Engineer: A tryptophan set in a helix is the most distinctive residue of this site, on a bacterial NIF system FeS cluster assembly NifU C-terminal domain-containing protein. The binder is an antibody Fv.

The target is MTQAWDDLPPTREAVESWLDQIRPALVADGGNVELNVVDRDGTVRIALEGACTDCPTRLATLRPGIEEPLREALAGIPAVIAVDS

The starting design is VH: EVQLVESGPALVKPTQTLTLTCSFSGFSLSDDGMGVSWIRQPPGKALEWLALIYYRSGRDYITYSSSLKTRLTISKDTSKSQVVLTMTNMDPVDTATYYCARALPLSIYVFAGLDLWGRGTLVTVSS VL: QPVLTQPPSASGTPGQRVTISCSGSSSIILINLISWYQQVPGTAPKLLIYGNRRRASGVPDRFSGSKSATSASLAISGLQSEDEADYYCAAWGNSLNPFVVFGGGTKLTVL

Computed backbone of the complex, before any changes:
């Protein structure tokens, strides 16, 4: 399995551009996403908004639903971490 | 088992409206992220995307090729497992094999590809 | 309208590795997911690669996909005569109003 550990981290601009592609769908579902930071090692930290506090299953679905396609689209991301906003 | 089959007329006269039906089985357009797309291919030419209808979070969404959107209408009948494409004002340049295909998500926000295709139906537009 | 450019043809001999390119702007290639389709003449297209590099079910591991900022590539190692076909790349954009752009196709000949 080829890994992307040697790839350069993405720029904040590239990650933001990717997130902008999915934001209309997140907003249509009653949520949103904010980019917190792209770490030096490429780890992307995001804040998920609008998730119902009574619906932990929705939060878990949104996190895997964003992390996998983001990491597939942009090389150099070892992890995507959801933070409190 | 997932299958898709296109049906409709083989011959259409210029200016007429084409109606194509995609009958599918093995999945539902009430499953999150599932969609059906139409693609055409003129003889000897490249694939051209036409339209997509998909379901997500309790709603249906429809998208059309920007160059053809004024001529296209896509709809679904979930109870019959069918998707219907209508294309108005047909012209000989619209002669093509028309395919329907399943659009499968990578996640609920991102499509992965067109993973299963019908065999296609040739539509000839000729006076 | 976004454009994906493929060479119109490619060729190789059995056992060789061939690469088919798919070029476009970074707004199409870098941030969108690329898929690849094989079309044997007279048949419907078949999904080979989705999500830039994931193989579809039943696709041999000698098919692989890769991507850079402005280019995607399909590589076929251990070329076989049955690989003679047309190959199309496609890009998926915008998840609420998704669209698909196909490349122009590459005819692969196995010599």
């Amino acid at each position: 399995m080829t890994q992307a550990w040697d790839d350069l981290p993405p720029t904040r601009e590239a990650v933001e551009s990717w997130l902008d592609q999915i934001r209309p769908a997140l907003v249509a579902d009653g949520g949103n996403v904010e980019l917190n930071v792209v770490d030096r090692d490429g780890t992307v930290r995001i804040a998920l908004e609008g998730a119902c506090t009574d619906c932990p299953t929705r939060l878990a679905t949104l996190r895997p639903g964003i992390e996998e396609p983001l990491r597939e689209a942009l090389a150099g991301i070892p992890a995507v971490i959801a933070v409190d906003s | 088992e997932v299958q898709l089959v296109e049906s409709g007329p083989a011959l259409v006269k210029p200016t007429q409206t084409l109606t194509l039906t995609c009958s599918f089985s093995g999945f539902s357009l009430s499953d999150d992220g599932m969609g059906v797309s139409w693609i055409r291919q003129p003889p000897g030419k490249a694939l051209e995307w036409l339209a997509l209808i998909y379901y997500r979070s309790g709603r249906d969404y429809i998208t059309y090729s920007s160059s053809l959107k004024t001529r296209l209408t896509i709809s679904k009948d979930t109870s019959k497992s069918q998707v219907v494409l209508t294309m108005t004002n047909m012209d000989p340049v619209d002669t093509a094999t028309y395919y329907c295909a399943r659009a499968l998500p990578l996640s609920i926000y991102v499509f992965a590809g067109l993973d299963l295709w019908g065999r296609g139906t040739l539509v000839t537009v000729s006076s | 309208q976004p454009v994906l450019t493929q060479p119109p043809s490619a060729s190789g001999t059995p056992g060789q590795r061939v690469t088919i390119s798919c070029s476009g702007s970074s707004s199409i290639i870098l941030i969108n997911l690329i898929s690849w389709y094989q079309q044997v003449p007279g048949t419907a297209p078949k999904l080979l690669i989705y999500g830039n590099r994931r193989r579809a079910s039943g696709v041999p591991d000698r098919f692989s996909g890769s991507k850079s900022a402005t280019s995607a590539s399909l590589a076929i190692s251990g070329l076989q005569s049955e690989d003679e076909a047309d190959y199309y790349c496609a890009a998926w954009g915008n998840s609420l109003n998704p669209f698909v752009v196909f490349g122009g196709g590459t005819k692969l000949t196995v010599l």

How do they meet?

Analyst: Every structure and binding outcome here is computed, not measured. Numbering runs sequentially along each chain; H: marks the heavy chain, L: the light, and target residues have no prefix. The antibody covers helical stretches from Ala14 to Asp29, including that Trp18, and from Leu62 to Ala73.

Engineer: What happens with serine in place of H:Arg56, tyrosine in place of H:Ser57, lysine in place of L:Arg53 and glutamate in place of L:Asn94?

Analyst: Predicted binding is much weaker. Originally, H:Arg56 and H:Ser57 in CDR-H2 hold Asp29 by a salt bridge and a hydrogen bond, L:Arg53 pairs with Glu72, and L:Asn94 bonds to Gln21. The variant cannot be placed reliably, but losing positive charge beside Asp29 is a plausible cost.

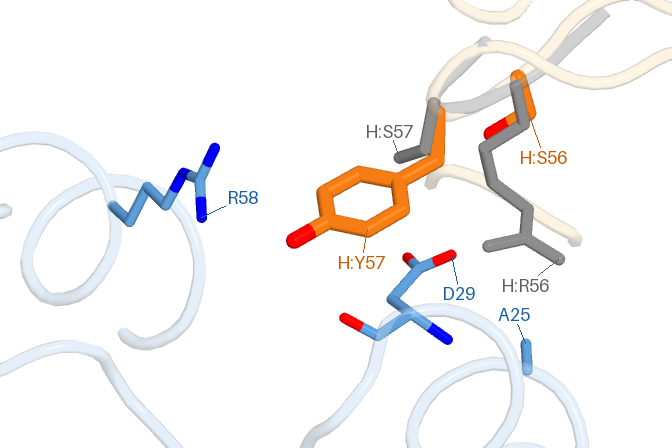
Serine at H:56 and tyrosine at H:57 are overlaid on the earlier pose near Ala25, Asp29 and Arg58, with old side chains gray, new ones orange and target residues blue. In every panel, a dashed line is a polar contact in that particular model; only those that persist from model to model count as bonds in the text.

Engineer: And tryptophan in place of L:Gly51, with arginine in place of L:Leu96?

Analyst: This gives weaker predicted binding. L:Gly51 in CDR-L2 grazes Glu72, while L:Leu96 in CDR-L3 rests on Pro24 and Ala25. The new pose is uncertain; arginine may suit that nonpolar patch poorly, or tryptophan may be too bulky.

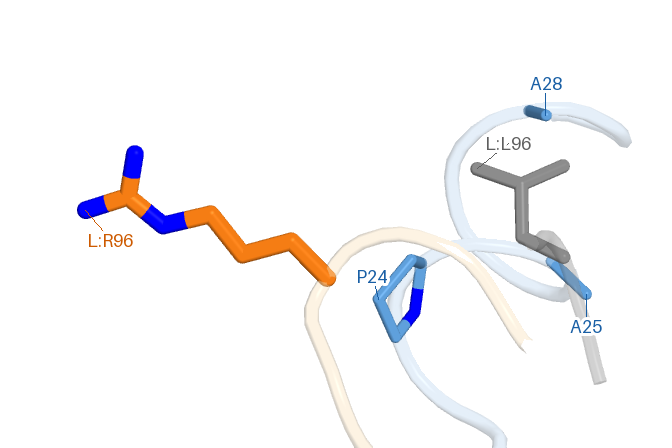
Arginine at L:96 is overlaid on the earlier pose beside Pro24, Ala25 and Ala28.

Engineer: What about leucine in place of H:Ile108 and histidine in place of L:Asn94?

Analyst: Predicted binding weakens. H:Ile108 in CDR-H3 only brushes Thr61, and L:Asn94 in CDR-L3 bonds to Gln21 through its backbone. With no dependable pose for the variant, the cause is unclear.

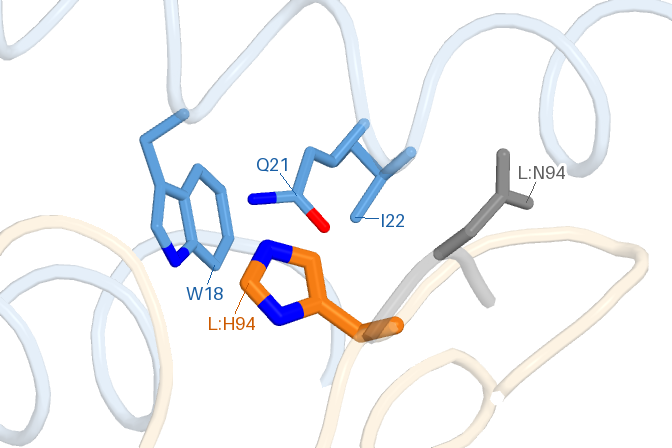
Histidine at L:94 is shown with Trp18, Gln21 and Ile22.

Engineer: Suppose we have lysine in place of H:Arg56 and methionine in place of L:Arg53?

Analyst: The prediction is for much weaker binding, with no trustworthy pose. Methionine cannot form the salt bridge to Glu72. Lysine keeps its charge but may not reproduce how arginine bonds to both Asp29 and the Ala25 backbone.

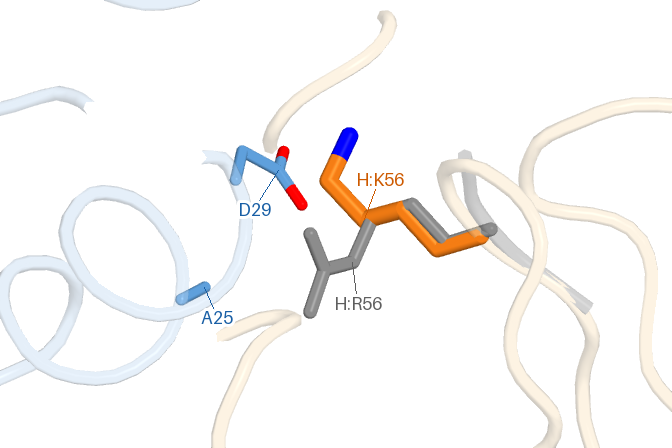
Lysine at H:56 is overlaid on the earlier pose near Ala25 and Asp29.

Engineer: How about glutamate in place of H:Met34 and valine in place of L:Gly93?

Analyst: Predicted binding is stronger, and this becomes the working design. The contacts do not explain why: H:34 in CDR-H1 makes no lasting contact either way, and L:93 still only skims Gln21. H:Ser107 even loses its packing against Pro69, as does H:Tyr109 against Ile22.

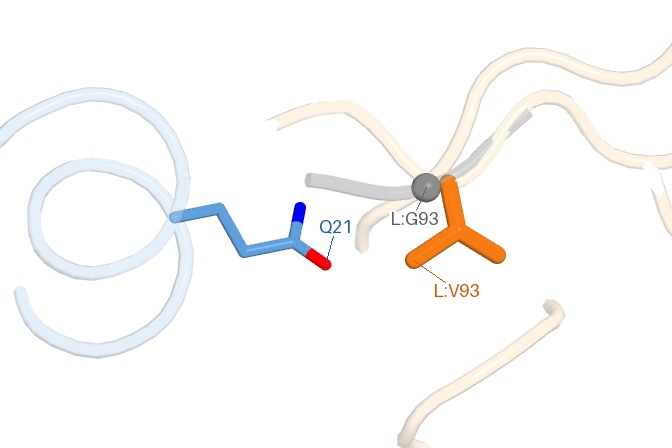
Valine at L:93 is shown with Gln21.

Engineer: Take tryptophan in place of H:Arg56, phenylalanine in place of H:Leu106, serine in place of L:Arg54 and proline in place of L:Ser95.

Analyst: Binding is predicted to be much weaker. The arginines that pair with Asp29 and Glu72 are gone, as is the leucine lying against Pro69 and Glu72; L:Ser95 only grazes Gln21. The pose is unresolved, so lost charge pairing is just a likely contributor.

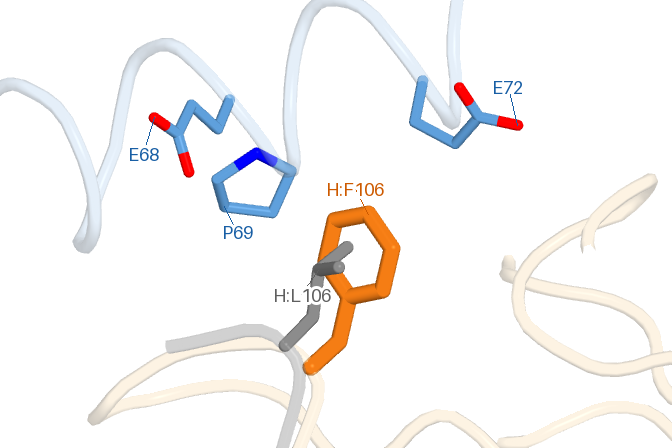
Phenylalanine at H:106 is shown with Glu68, Pro69 and Glu72.

Engineer: What follows from leucine in place of H:Phe111, glycine in place of L:Leu30, leucine in place of L:Ile31 and isoleucine in place of L:Gly51?

Analyst: Stronger predicted binding, so all four mutations join the working design. L:Ile51 presses against Glu72, which glycine hardly reached. In CDR-L1, L:Leu31 keeps Ser17 and Gln21, while L:Gly30 gives up packing against Trp5 and Leu74. H:111 still has no steady contact. Elsewhere, H:Val110 meets Trp18 and L:Arg54 gains a salt bridge to Glu68. Closer contact around the glutamates may help, but no mutation is tested alone.

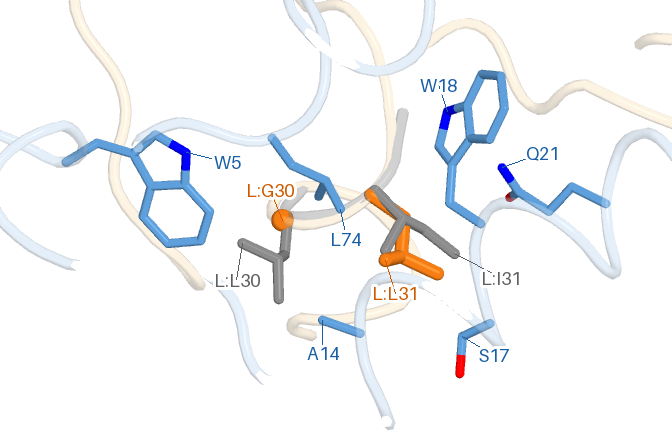
Leucine at L:31 and glycine at L:30 are shown with Trp5, Ala14, Ser17, Trp18, Gln21 and Leu74.

Engineer: And isoleucine in place of L:Leu31, with threonine in place of L:Asn94?

Analyst: Predicted binding is about the same, so neither is kept. L:Ile31 adds Trp18 and Leu74 to its contacts, and L:Thr94 leans on Gln21, which asparagine by now only brushes. H:Val110 loses Trp18, however, perhaps offsetting those gains.

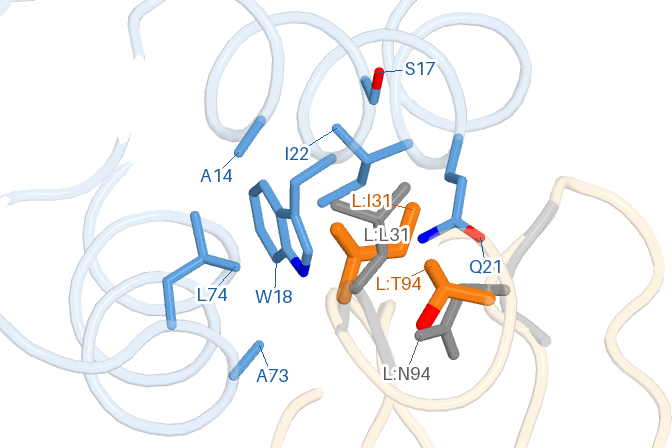
Isoleucine at L:31 and threonine at L:94 are shown with Ser17, Trp18, Gln21 and Leu74.

Engineer: What about serine in place of H:Leu106 and arginine in place of L:Asn52?

Analyst: Predicted binding becomes much weaker. H:Leu106 in CDR-H3 covers Glu68, Pro69 and Glu72, and L:Asn52 in CDR-L2 bonds to the Glu72 backbone. No reliable pose emerges, but serine is probably too small for the first role, and arginine may be too long for the second.

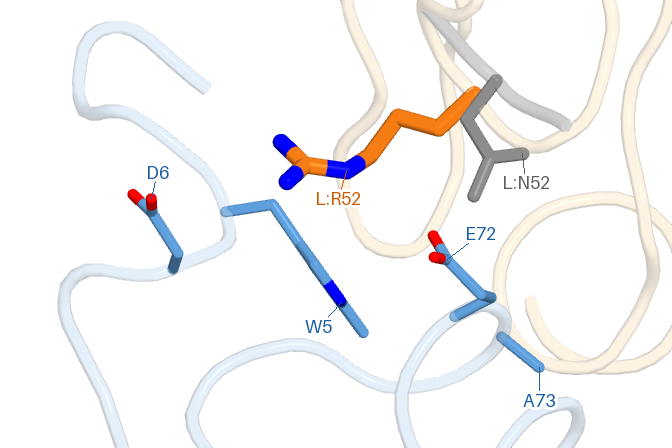
Arginine at L:52 is overlaid on the earlier pose near Trp5, Asp6, Glu72 and Ala73.

Engineer: How do asparagine in place of H:Ser57 and leucine in place of H:Ser107 fare?

Analyst: They give much weaker predicted binding. H:Asn57 keeps the hydrogen bond to Asp29, but H:Leu107, lacking a hydroxyl, loses the bond to the Gly65 backbone along with the Pro69 contact. H:Leu106 and L:Arg54 also lose their hold on Glu72, and H:Val110 on Trp18. A small polar residue seems better suited to lying so close to the helix.

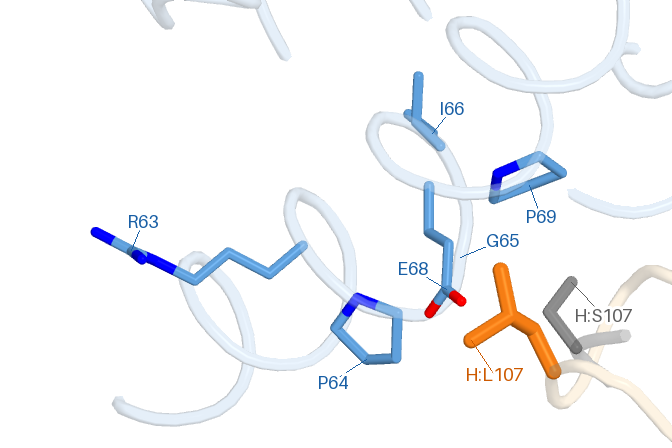
Leucine at H:107 is shown with Pro64, Gly65, Glu68 and Pro69.

Engineer: What of isoleucine in place of L:Leu31 again, now with leucine in place of L:Val93?

Analyst: Here predicted binding is weaker. L:Ile31 again reaches Trp18 and Leu74, L:93 still just skims Gln21, and L:Arg54 loses its salt bridge to Glu68. Since the previous isoleucine variant holds level, L:Leu93 is the likelier cause, though the partner mutations differ.

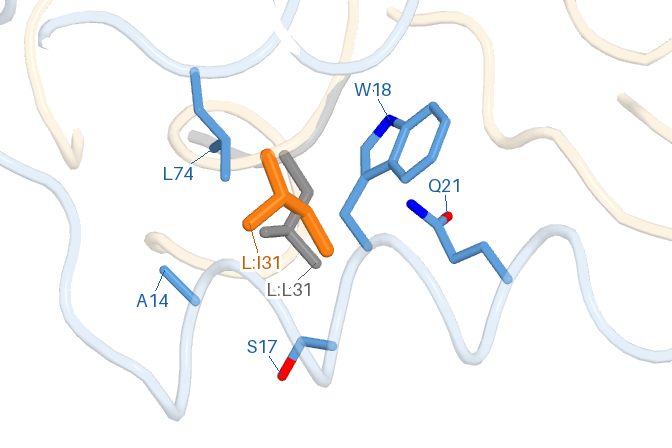
Isoleucine at L:31 is shown with Ala14, Ser17, Trp18, Gln21 and Leu74.

Engineer: And phenylalanine in place of H:Tyr61, with proline in place of L:Asn32?

Analyst: Much weaker binding is predicted. H:61 loses a faint contact with Ala28. Proline cannot make asparagine's hydrogen bond to Gln21 and may reshape CDR-L1. The L:Leu31 backbone picks up Gln21, but CDR-H3 loses contacts with Trp18 and Glu72 and its bond to Gly65.

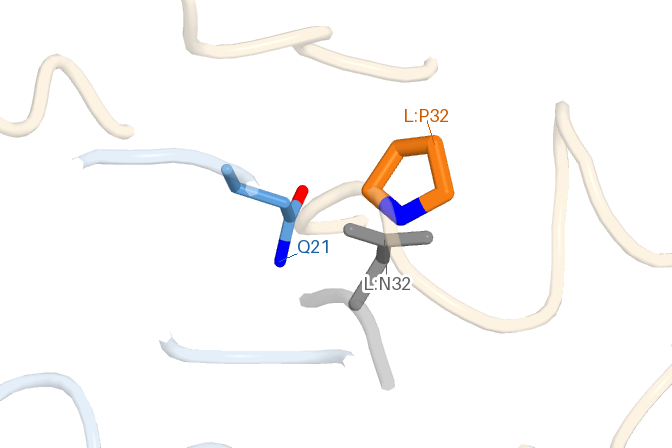
Proline at L:32 is shown with Gln21.

Engineer: What happens with aspartate in place of L:Asn52 and methionine in place of L:Ser95?

Analyst: Predicted binding is much weaker, and the pose is uncertain. Aspartate cannot donate asparagine's hydrogen bond to the Glu72 backbone, and its charge may repel that glutamate. Methionine also adds bulk where serine only grazes Gln21.

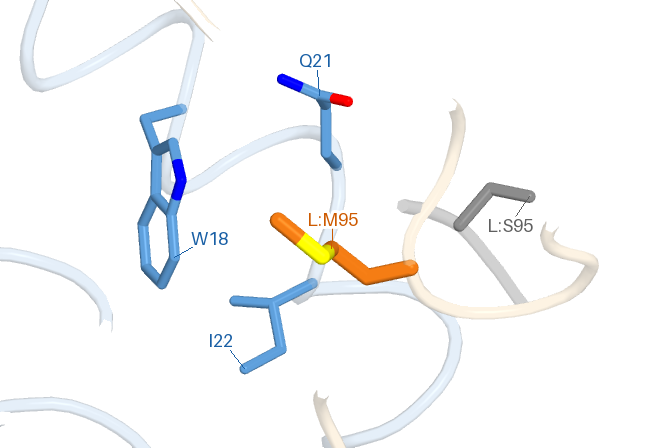
Methionine at L:95 is shown with Trp18, Gln21 and Ile22.

Engineer: Consider lysine in place of H:Tyr109 and arginine in place of H:Val110.

Analyst: The result is much weaker predicted binding. H:Tyr109 nestles among Ala25, Leu26, Leu62 and Gly65 and hydrogen-bonds to Asp29, while H:Val110 touches Trp18 and Pro69. The variant has no dependable pose; burying charges in this largely nonpolar area is probably costly.

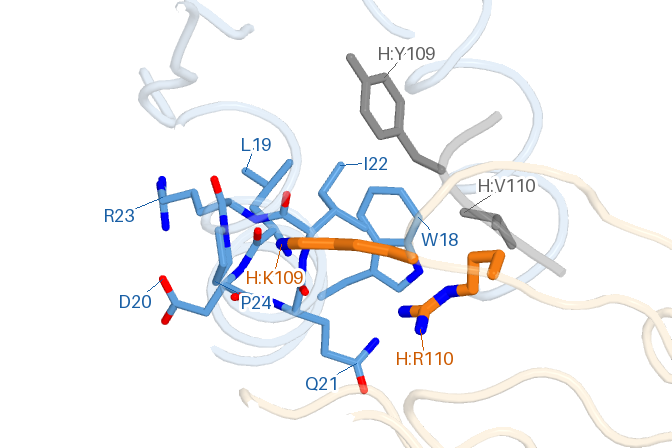
Lysine at H:109 and arginine at H:110 are overlaid on the earlier pose near Trp18, Gln21, Ile22 and Pro24.

Engineer: How about isoleucine in place of H:Leu104 and glycine in place of L:Ser95?

Analyst: Predicted binding strengthens, and both enter the working design. H:104 still has no steady contact, and L:95 remains marginal to Gln21. Nearby, though, L:Asn94 now bonds to and lies against Gln21, and the L:Leu31 backbone bonds to Trp18. Glycine may let the light-chain loops settle, although its effect is not isolated.

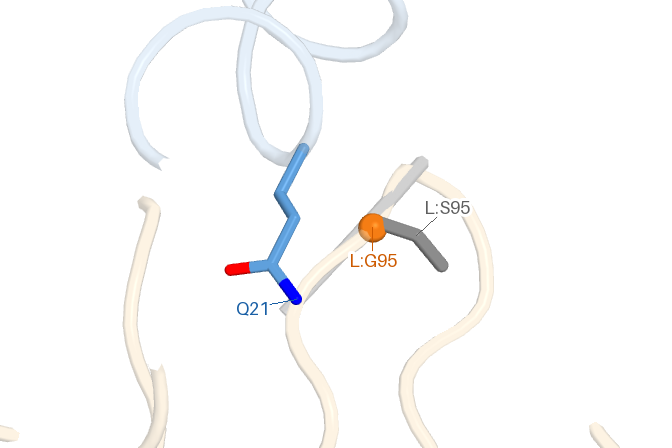
Glycine at L:95 is shown with Gln21.

Engineer: And threonine in place of H:Asp31, with glutamine in place of L:Ser27?

Analyst: Predicted binding is essentially unchanged, and the working design stays. Both are peripheral: H:31 makes no lasting contact, and L:Gln27 merely brushes Ser17 as well as Gln21.

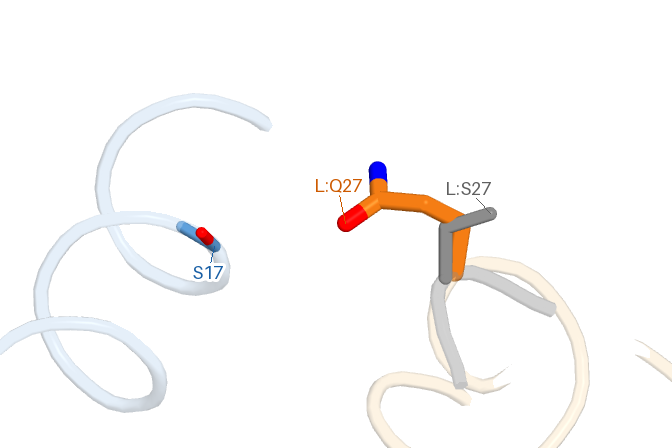
Glutamine at L:27 is shown with Ser17.

Engineer: What about tyrosine in place of L:Gly30, methionine in place of L:Ile51, and phenylalanine in place of both L:Arg54 and L:Gly95?

Analyst: Predicted binding ends up much weaker. L:Tyr30 gains packing against Trp5 and Leu74, L:Phe95 against Trp18, Gln21 and Ile22, and L:Met51 keeps Glu72. But L:Phe54 cannot form the salt bridges to Glu68 and Glu72. H:Leu106 leaves both glutamates, and the H:Ser107 bond shifts from Gly65 to Pro64. The added packing apparently cannot repay those losses.

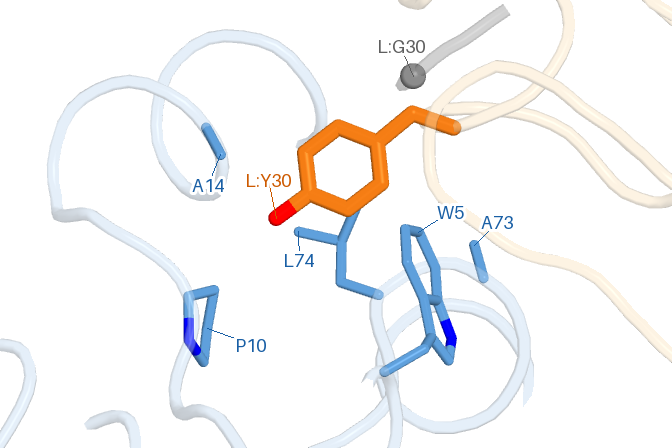
Tyrosine at L:30 is shown with Trp5, Pro10, Ala14, Ala73 and Leu74.

Engineer: And glutamine in place of L:Ser27, with threonine in place of L:Leu33?

Analyst: That weakens predicted binding. L:Leu33 rests against Glu72 and Ala73, whereas the shorter threonine makes no steady contact. L:Gln27 still only grazes Gln21 and appears harmless in its earlier pairing, so threonine is the likelier cause.

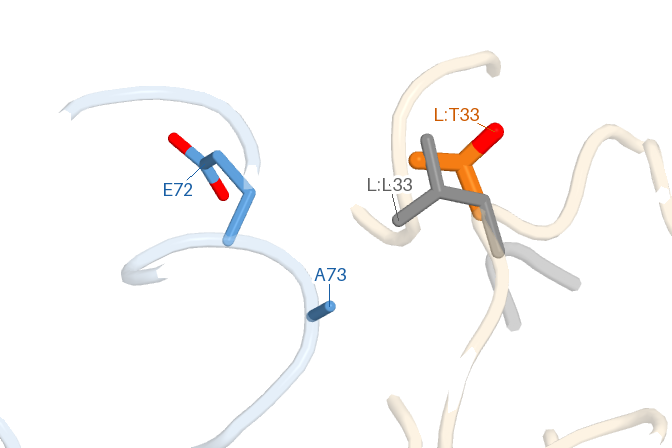
Threonine at L:33 is shown with Glu72 and Ala73.

Engineer: Which design is best overall?

Analyst: The working design, with H:Glu34, H:Ile104, H:Leu111, L:Gly30, L:Leu31, L:Ile51, L:Val93 and L:Gly95. Its predicted binding is much stronger than the starting design's, and its modelled interface is confident.

Its sequence is VH: EVQLVESGPALVKPTQTLTLTCSFSGFSLSDDGEGVSWIRQPPGKALEWLALIYYRSGRDYITYSSSLKTRLTISKDTSKSQVVLTMTNMDPVDTATYYCARAIPLSIYVLAGLDLWGRGTLVTVSS VL: QPVLTQPPSASGTPGQRVTISCSGSSSIIGLNLISWYQQVPGTAPKLLIYINRRRASGVPDRFSGSKSATSASLAISGLQSEDEADYYCAAWVNGLNPFVVFGGGTKLTVL

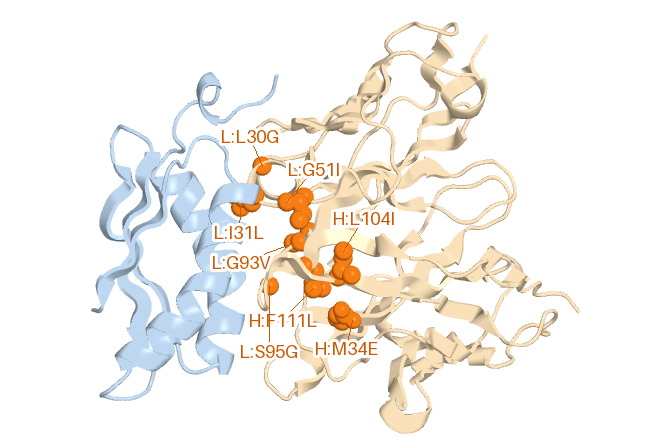
The final complex shows the target pale blue, the binder pale orange and side chains that differ from the start as orange spheres.

Engineer: So what does this target want from a binder?

Analyst: The predictions favor arginines facing its acidic residues: H:Arg56 at Asp29, and L:Arg54 at Glu68 and Glu72. They favor tyrosine at H:109 between the helices, with aliphatic side chains at H:106, H:110, L:31, L:33, L:51 and L:96. Compact polar residues supply hydrogen bonds: H:Ser57 to Asp29, H:Ser107 to Gly65, L:Asn52 to Glu72, and L:Asn32 and L:Asn94 to Gln21.

Because mutations come in groups, each preference is an inference. Gains accompany changes around this core, including glycine at L:95. The predictions argue against charges on the nonpolar patches, an acid beside Glu72, proline at L:32, bulk at H:107 or L:95, and trading salt bridges for aromatic packing.